# Nanobody variants against the TNF homology domain of human OX40 ligand

A protein surface that mixes exposed hydrocarbon with charged side chains poses a double problem: a binder has to cover the nonpolar groups without stranding the charges away from water. The site studied here, on the TNF homology domain of human tumor necrosis factor ligand superfamily member 4 (OX40 ligand), is such a surface, built from β-strands and bordered by loops.

Target sequence: QVSHRYPRIQSIKVQFTEYKKEKGFILTSQKEDEIMKVQNNSVIINCDGFYLISLKGYFSQEVNISLHYQKDEEPLFQLKKVRSVNSLMVASLTYKDKVYLNVTTDNTSLDDFHVNGGELILI

Starting nanobody sequence: EVQLVESGGGLVQPGRSLTLSCAASGSTSTDVIMGWYRQAPGKQRELVAAILDDEIGYADSVKGRFTISRDNAKNSIYLQMNSLRPEDTALYYCARIDLGDDPTMYWGQGTQVTVSS

Predicted complex (target, then binder):
Amino acid sequence: QVSHRYPRIQSIKVQFTEYKKEKGFILTSQKEDEIMKVQNNSVIINCDGFYLISLKGYFSQEVNISLHYQKDEEPLFQLKKVRSVNSLMVASLTYKDKVYLNVTTDNTSLDDFHVNGGELILI
Amino acid sequence: EVQLVESGGGLVQPGRSLTLSCAASGSTSTDVIMGWYRQAPGKQRELVAAILDDEIGYADSVKGRFTISRDNAKNSIYLQMNSLRPEDTALYYCARIDLGDDPTMYWGQGTQVTVSS
């Protein structure tokens, strides 16, 4: 029995490093997938399926972080009062779901608020 | 070059347990996800469980019942399936995803799990 390599899979790697007031961390992707695109600071899902989601980042201060796919639903993932995230999760997503990060801090100062190695991968 | 060989499937009664195994060969790896997918007749192939480094993710439908594990010495992953239900009936595939700028995926042949009285 020989396993077959598939030279290409549908995936998106999204980076976030820049924090902007009123938008949060800005999501960017250097390569877009045929079924996933970054629009309006969200990853847009254009194919129903089960997705593997990896989320990494090291924050300059303690944050509350959550990953959402629909505005009024429970988040896919959340942590409170952390300086870093390194998590793997499985999600069932559908056409037109919008995956986005919500990152907040209890600190009133946002000077030098940033993340190192901020990365969100969906497969 | 990468080979994935699943084993451990079979016919079991509801409420019982099975352990699936997947032996991998043919490469050294960094940034590699190993996992289990399943596909029932007439349904989309679904991701069941995956492991990357020390991080593990499970589909909601199997949380608390299924456990993925890895034995690096044997270059193998396992899926312990407890409290099996008829809806767990499917062809189970081991998968490897090599991450990088151009991610690639490898599948095994699949092993059938049938849960029926």

Structures were modelled, and computation rather than experiment decided whether each mutation strengthened, weakened or maintained binding. Each mutant was built on and compared with the reference, the best design up to that point, and its mutations were kept only if it came out ahead. Numbering is sequential along each chain and follows no antibody scheme.

## 1. G57F

The CDR2 mutation G57F came out behind the starting design in the prediction. Glycine had only grazed target L88, M89 and V90, whereas phenylalanine rested against them. Meanwhile, binder framework residue E46 lost target F50, and binder L47 lost target L52 and V90. These losses may have outweighed both the ring's packing and new salt bridges elsewhere in this mutant.

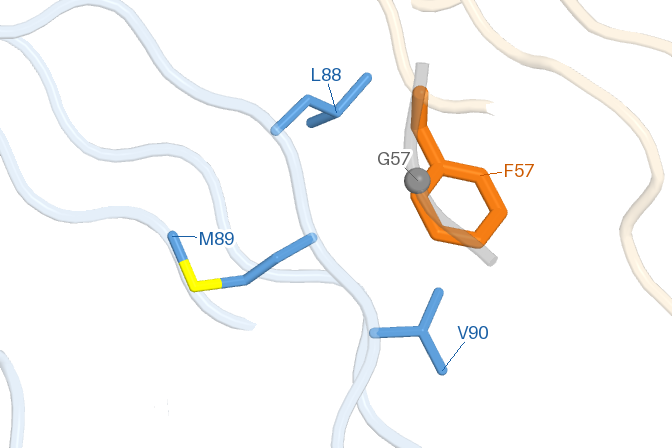
G57F beside target L88, M89 and V90, with the old side chain in gray, the new one in orange and target residues in blue. Each close-up shows one of several predicted models, with close polar atoms joined by dashes; the text follows the consensus of the predictions, so the two can differ.

## 2. A50I

A50I, also in CDR2, fell far behind in the prediction. Alanine had sat against target L52, but the mutant could not be placed on the target with confidence. A branched side chain may have been too large for a space that suited a methyl group.

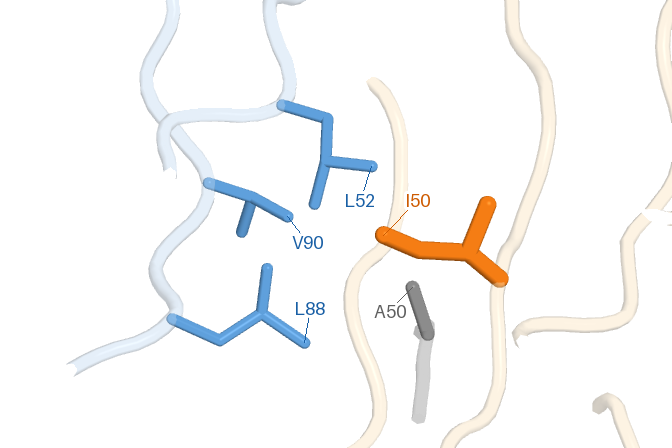
A50I with target L52, L88 and V90.

## 3. L52R

With L52R in CDR2, the nanobody came out slightly ahead in the prediction. Leucine had scarcely reached target S54 and L88. Arginine hydrogen-bonded to target S54, formed a salt bridge with target E119 and lay along target K56. A long polar side chain plausibly suited this patch, although the lysine's like charge may have limited the gain. This mutant became the reference.

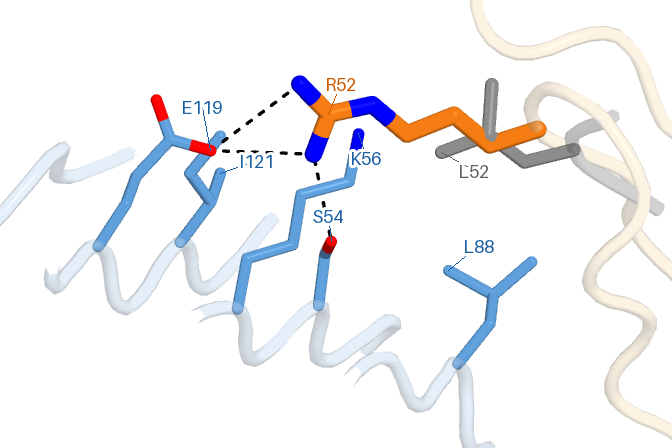
L52R among target S54, K56, L88, E119 and I121.

## 4. I51M, D53Q and D102V

Combining I51M and D53Q in CDR2 with D102V in CDR3 left the prediction about level. Binder position 51 remained marginal to target L88. Glutamine gave up the aspartate's salt bridge to target K56, and valine replaced a salbridge to target K31 with nonpolar contact. New backbone hydrogen bonds to target K13 and Y6 may have compensated.

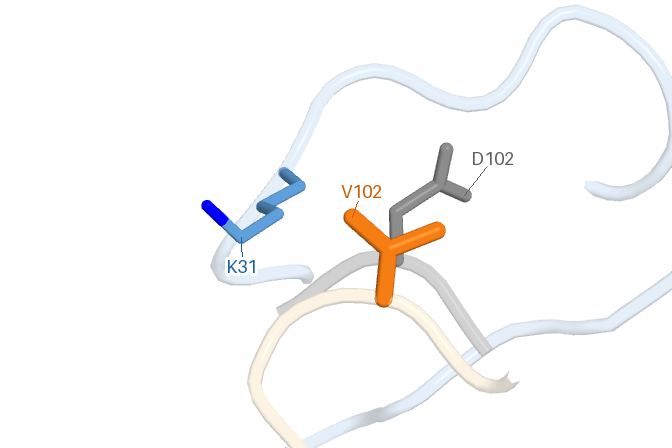
D102V next to target K31.

## 5. E55R

The charge reversal E55R in CDR2 finished behind the reference in the prediction. Glutamate had leaned on target N86; arginine kept that contact, hydrogen-bonded to the same residue's backbone and reached target S87. These added contacts did not explain the setback.

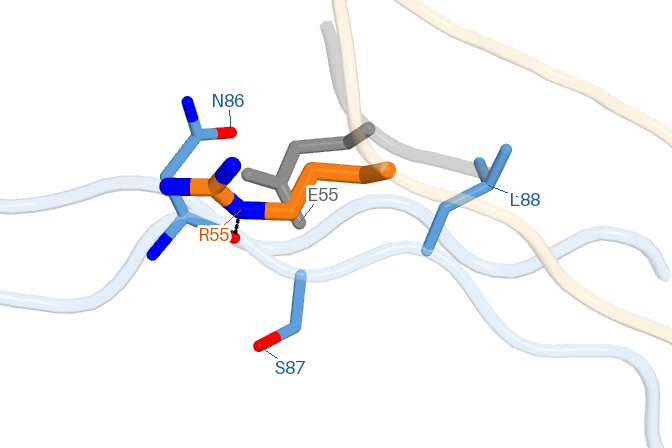
E55R with target N86, S87 and L88.

## 6. R52L, G57K and M105A

A mutant carrying R52L and G57K in CDR2 and M105A in CDR3 came out far behind in the prediction. No reliable complex emerged. The reversion removed the arginine that had bonded to target S54 and E119, lysine introduced a charge where glycine had bordered target L88 and V90, and alanine shortened the side chain that had covered target I9. Any of these could have contributed.

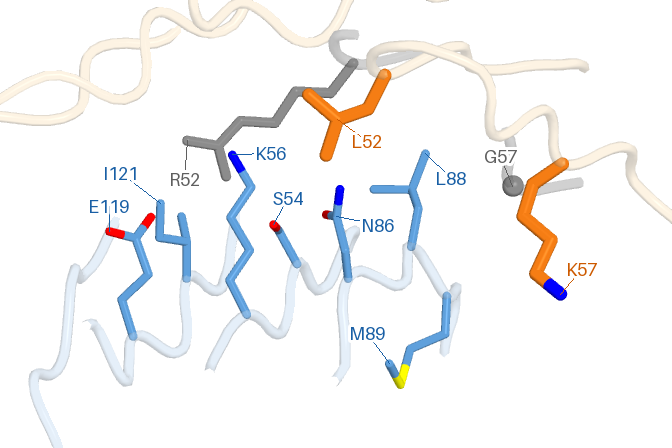
R52L and G57K with target S54, K56, N86, L88, M89, E119 and I121.

## 7. E55Y, I56W and G57V

Together, the CDR2 mutations E55Y, I56W and G57V put the design behind in the prediction. Tyrosine contacted target N86 as glutamate had, and tryptophan, like isoleucine, hardly reached target L88. Valine settled against target L88, M89 and V90. However, the nanobody shifted, and its I33, E46 and L47 lost their contacts around target F50 and L52, suggesting that the combined bulk was hard to accommodate.

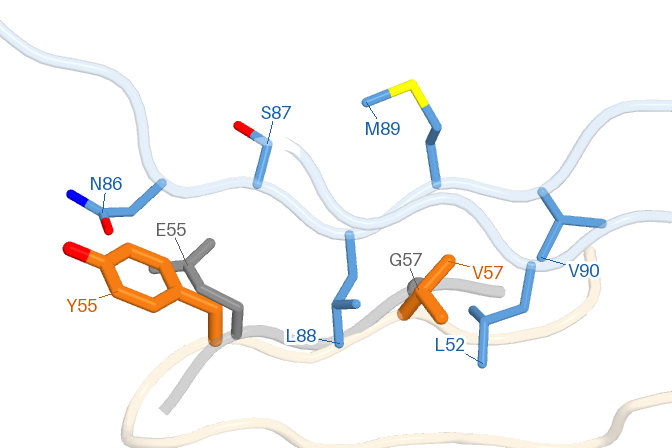
G57V and E55Y near target L52, N86, S87, L88, M89 and V90.

## 8. D101K

D101K in CDR3 made no appreciable difference to the prediction. Neither aspartate nor lysine did more than brush target K31, so this side chain was probably too peripheral for its charge to matter.

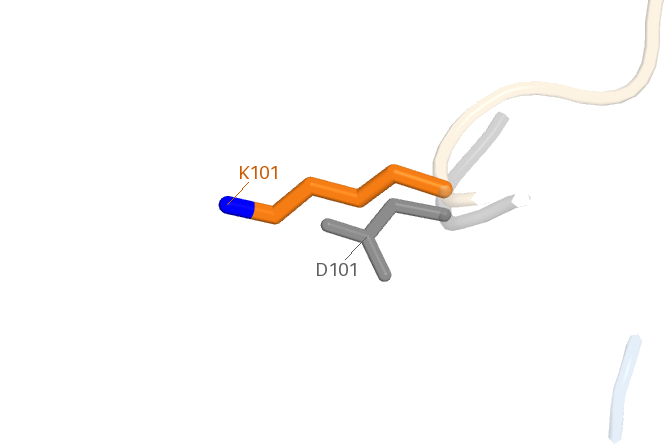
D101K, with no target residue close enough to be drawn.

## 9. M105L

The CDR3 mutant M105L ran level with the reference in the prediction. Leucine lay against target I9 just as methionine had, consistent with a contact that either nonpolar side chain could supply.

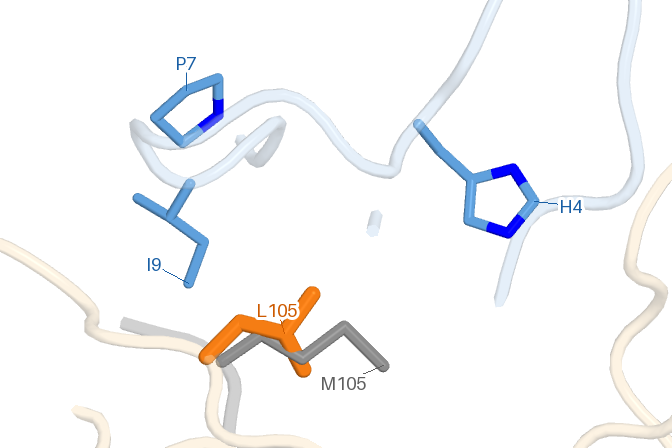
M105L with target H4, P7 and I9.

## 10. A59Y

After A59Y in CDR2, the prediction was essentially unchanged. Alanine had only skimmed target V90, while tyrosine covered both it and target F50. There was evidently room for a ring, but the extra contact brought no predicted advantage.

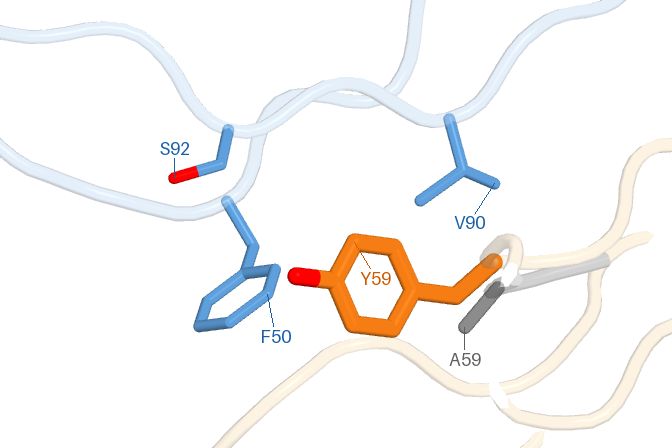
A59Y beside target F50, V90 and S92.

## 11. E55N

E55N in CDR2 came out neither ahead nor behind in the prediction. Asparagine retained the glutamate's contact with target N86 and added hydrogen bonds to its side chain and backbone. The salt bridge between binder D53 and target K56 disappeared, possibly cancelling the benefit.

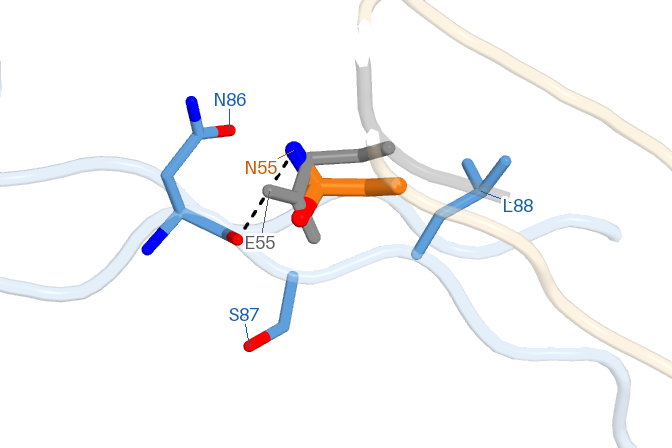
E55N with target N86, S87 and L88.

## 12. P103I

The CDR3 mutation P103I moved the design ahead in the prediction. In the reference, proline had made only glancing contact with target I9 and S11. Isoleucine fitted against both, and binder G100 gained a backbone hydrogen bond to target K13. Better nonpolar coverage may have helped, as may releasing the loop from proline's backbone constraint. The new reference carried L52R and P103I.

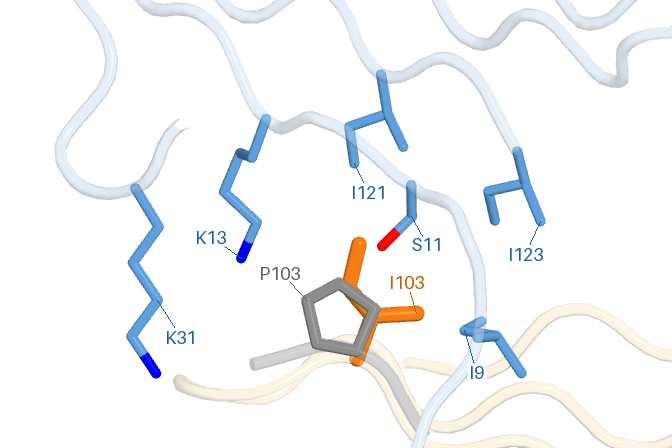
P103I among target I9, S11, K13, K31, I121 and I123.

## 13. T104K

T104K in CDR3 roughly tied with the new reference in the prediction. Threonine had rested on target R5, whereas lysine lay against target Y6. The nanobody's N-terminus gained contacts while its L99 and M105 lost backbone hydrogen bonds, an apparently even exchange.

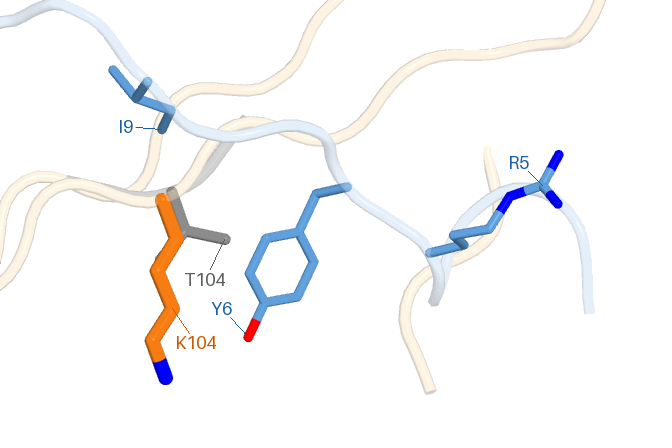
T104K with target R5, Y6 and I9.

## 14. E55G, D102E and T104I

The prediction held steady when E55G in CDR2 was joined by D102E and T104I in CDR3. Glycine gave up close contact with target N86 and S87, and glutamate did not retain the aspartate's salt bridge to target K31. Isoleucine stayed on target R5. New contacts from binder R52 to target L88 and from binder D54 to target N86 may have balanced the losses.

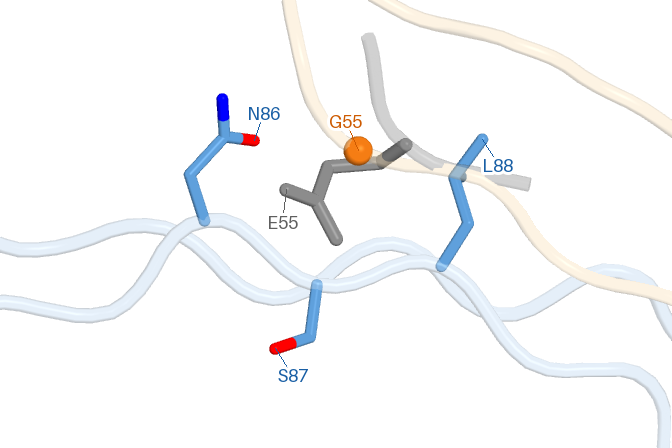
E55G beside target N86, S87 and L88.

## 15. R52S

R52S in CDR2 came out about even in the prediction. Serine lost the arginine's interactions with target S54, K56 and E119 and only grazed target L88. The nanobody shifted, with its D31 replacing its D53 as the salt-bridge partner of target K56. Arginine was therefore dispensable in this background, perhaps because the interface could rearrange around a small polar residue.

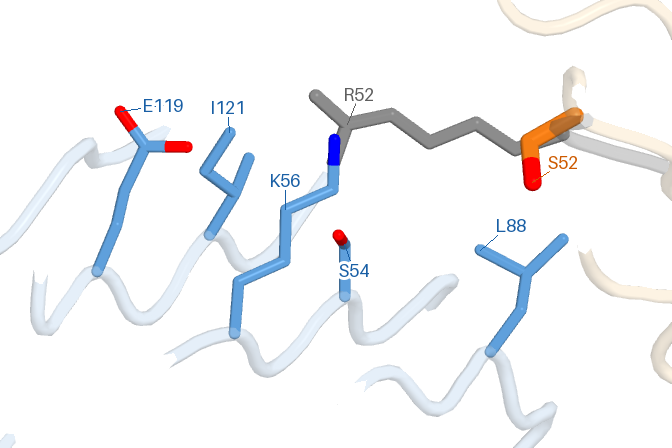
R52S among target S54, K56, L88, E119 and I121.

## 16. T104E

The CDR3 mutant T104E kept pace with the reference in the prediction. Glutamate preserved the threonine's contact with target R5 and added a salt bridge to it, but binder I103 came away from target I9 and S11. The ion pair may simply have offset the lost packing.

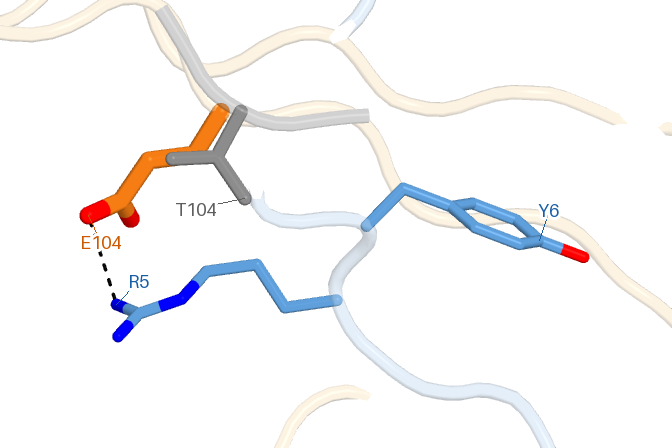
T104E with target R5 and Y6.

## 17. I33Y, I51W and D53L

I33Y in CDR1, together with I51W and D53L in CDR2, landed far behind in the prediction. Tyrosine extended the isoleucine's contact with target L52 to target S54, L88 and I123. Tryptophan remained marginal to target L88, and leucine forfeited the salt bridge to target K56. The nanobody moved, and its L99 lost target K13 and I121. Crowding or the missing charge could have been responsible, but the mutations were not tested separately.

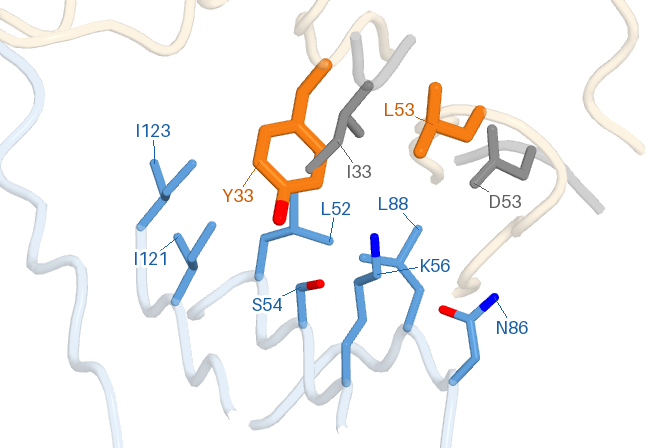
I33Y and D53L with target L52, S54, K56, N86, L88, I121 and I123.

## 18. G57F, T104I and M105R

With G57F in CDR2 and T104I and M105R in CDR3, the mutant finished about level in the prediction. Phenylalanine covered target L88, M89 and V90, which glycine had scarcely reached, while binder L47 and A50 lost contacts nearby. Isoleucine met target P7 instead of R5. Arginine stayed against target I9 but lacked the methionine's backbone hydrogen bond to target Y6. Gains and losses appeared to cancel.

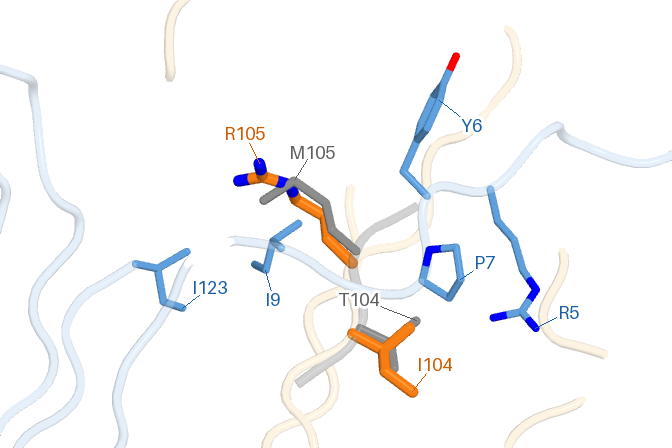
M105R and T104I near target R5, Y6, P7, I9 and I123.

## 19. E55G, G57F and T104I

E55G and G57F in CDR2, combined with T104I in CDR3, came out ahead in the prediction. Glycine relinquished close contact with target N86 and S87, phenylalanine spread over target L88, M89 and V90, and isoleucine traded target R5 for P7. Binder R52 also reached target L88, although binder L47 lost target V90 and binder A50 lost target L52.

Removing the side chain at binder position 55 may have helped CDR2 accommodate the ring, which would fit G57F falling behind alone and only drawing level in mutant 18. The backgrounds differed in other ways, however, so no single mutation could be credited. All three were kept.

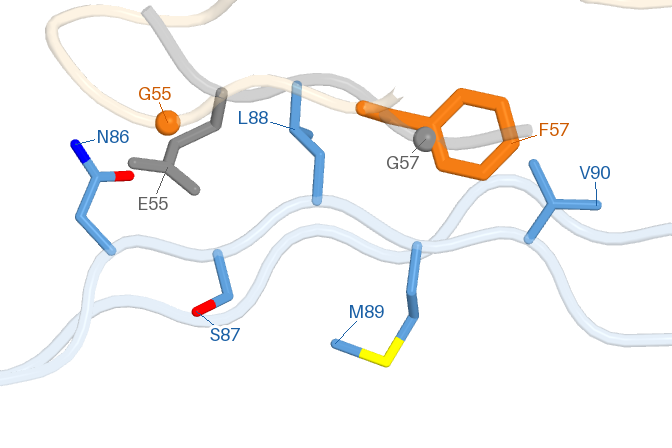
G57F and E55G with target N86, S87, L88, M89 and V90.

## The resulting design

Mutant 19 was the best design overall and came out far ahead of the start in the prediction. It carried L52R, E55G, G57F, P103I and T104I, and its interface was modelled with confidence.

Final nanobody sequence: EVQLVESGGGLVQPGRSLTLSCAASGSTSTDVIMGWYRQAPGKQRELVAAIRDDGIFYADSVKGRFTISRDNAKNSIYLQMNSLRPEDTALYYCARIDLGDDIIMYWGQGTQVTVSS

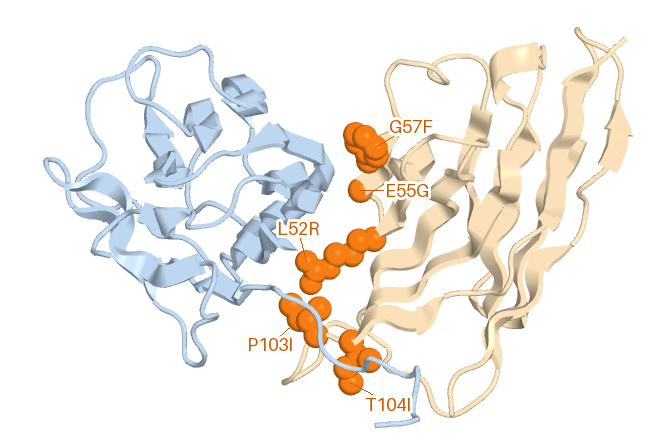
The whole final complex, with the target in pale blue, the binder in pale orange and side chains that differ from the start as orange spheres.

## What this target wants from a binder

The predictions favored broad nonpolar coverage. On the strands, binder I33 and L47 met target L52, binder F57 covered target L88 to V90, and binder I97 and L99 met target I123 and I121. On the neighboring loop, binder I103, I104 and M105 covered target P7, I9 and S11. Isoleucine at 103 was the clearest single gain, whereas phenylalanine at 57 came out ahead only alongside glycine at 55 and isoleucine at 104.

Polar contacts completed the interface: binder R52 with target S54 and E119, binder D53 with target K56, binder D102 with target K31, and the CDR3 backbone with target K13. Individual salt bridges appeared replaceable, and serine did about as well as arginine at binder position 52. Binder positions 59, 101 and 104 tolerated quite different side chains, and leucine could stand in at 105.

The predictions disfavored isoleucine in place of the binder's small A50, arginine at 55, and combinations that loaded CDR1 or CDR2 with several bulky residues. Lysine at 57 and alanine at 105 remained suspect, having appeared only together in a mutant that fell far behind. Extra contacts alone were a poor guide: the favored designs added coverage without shifting the nanobody on its target.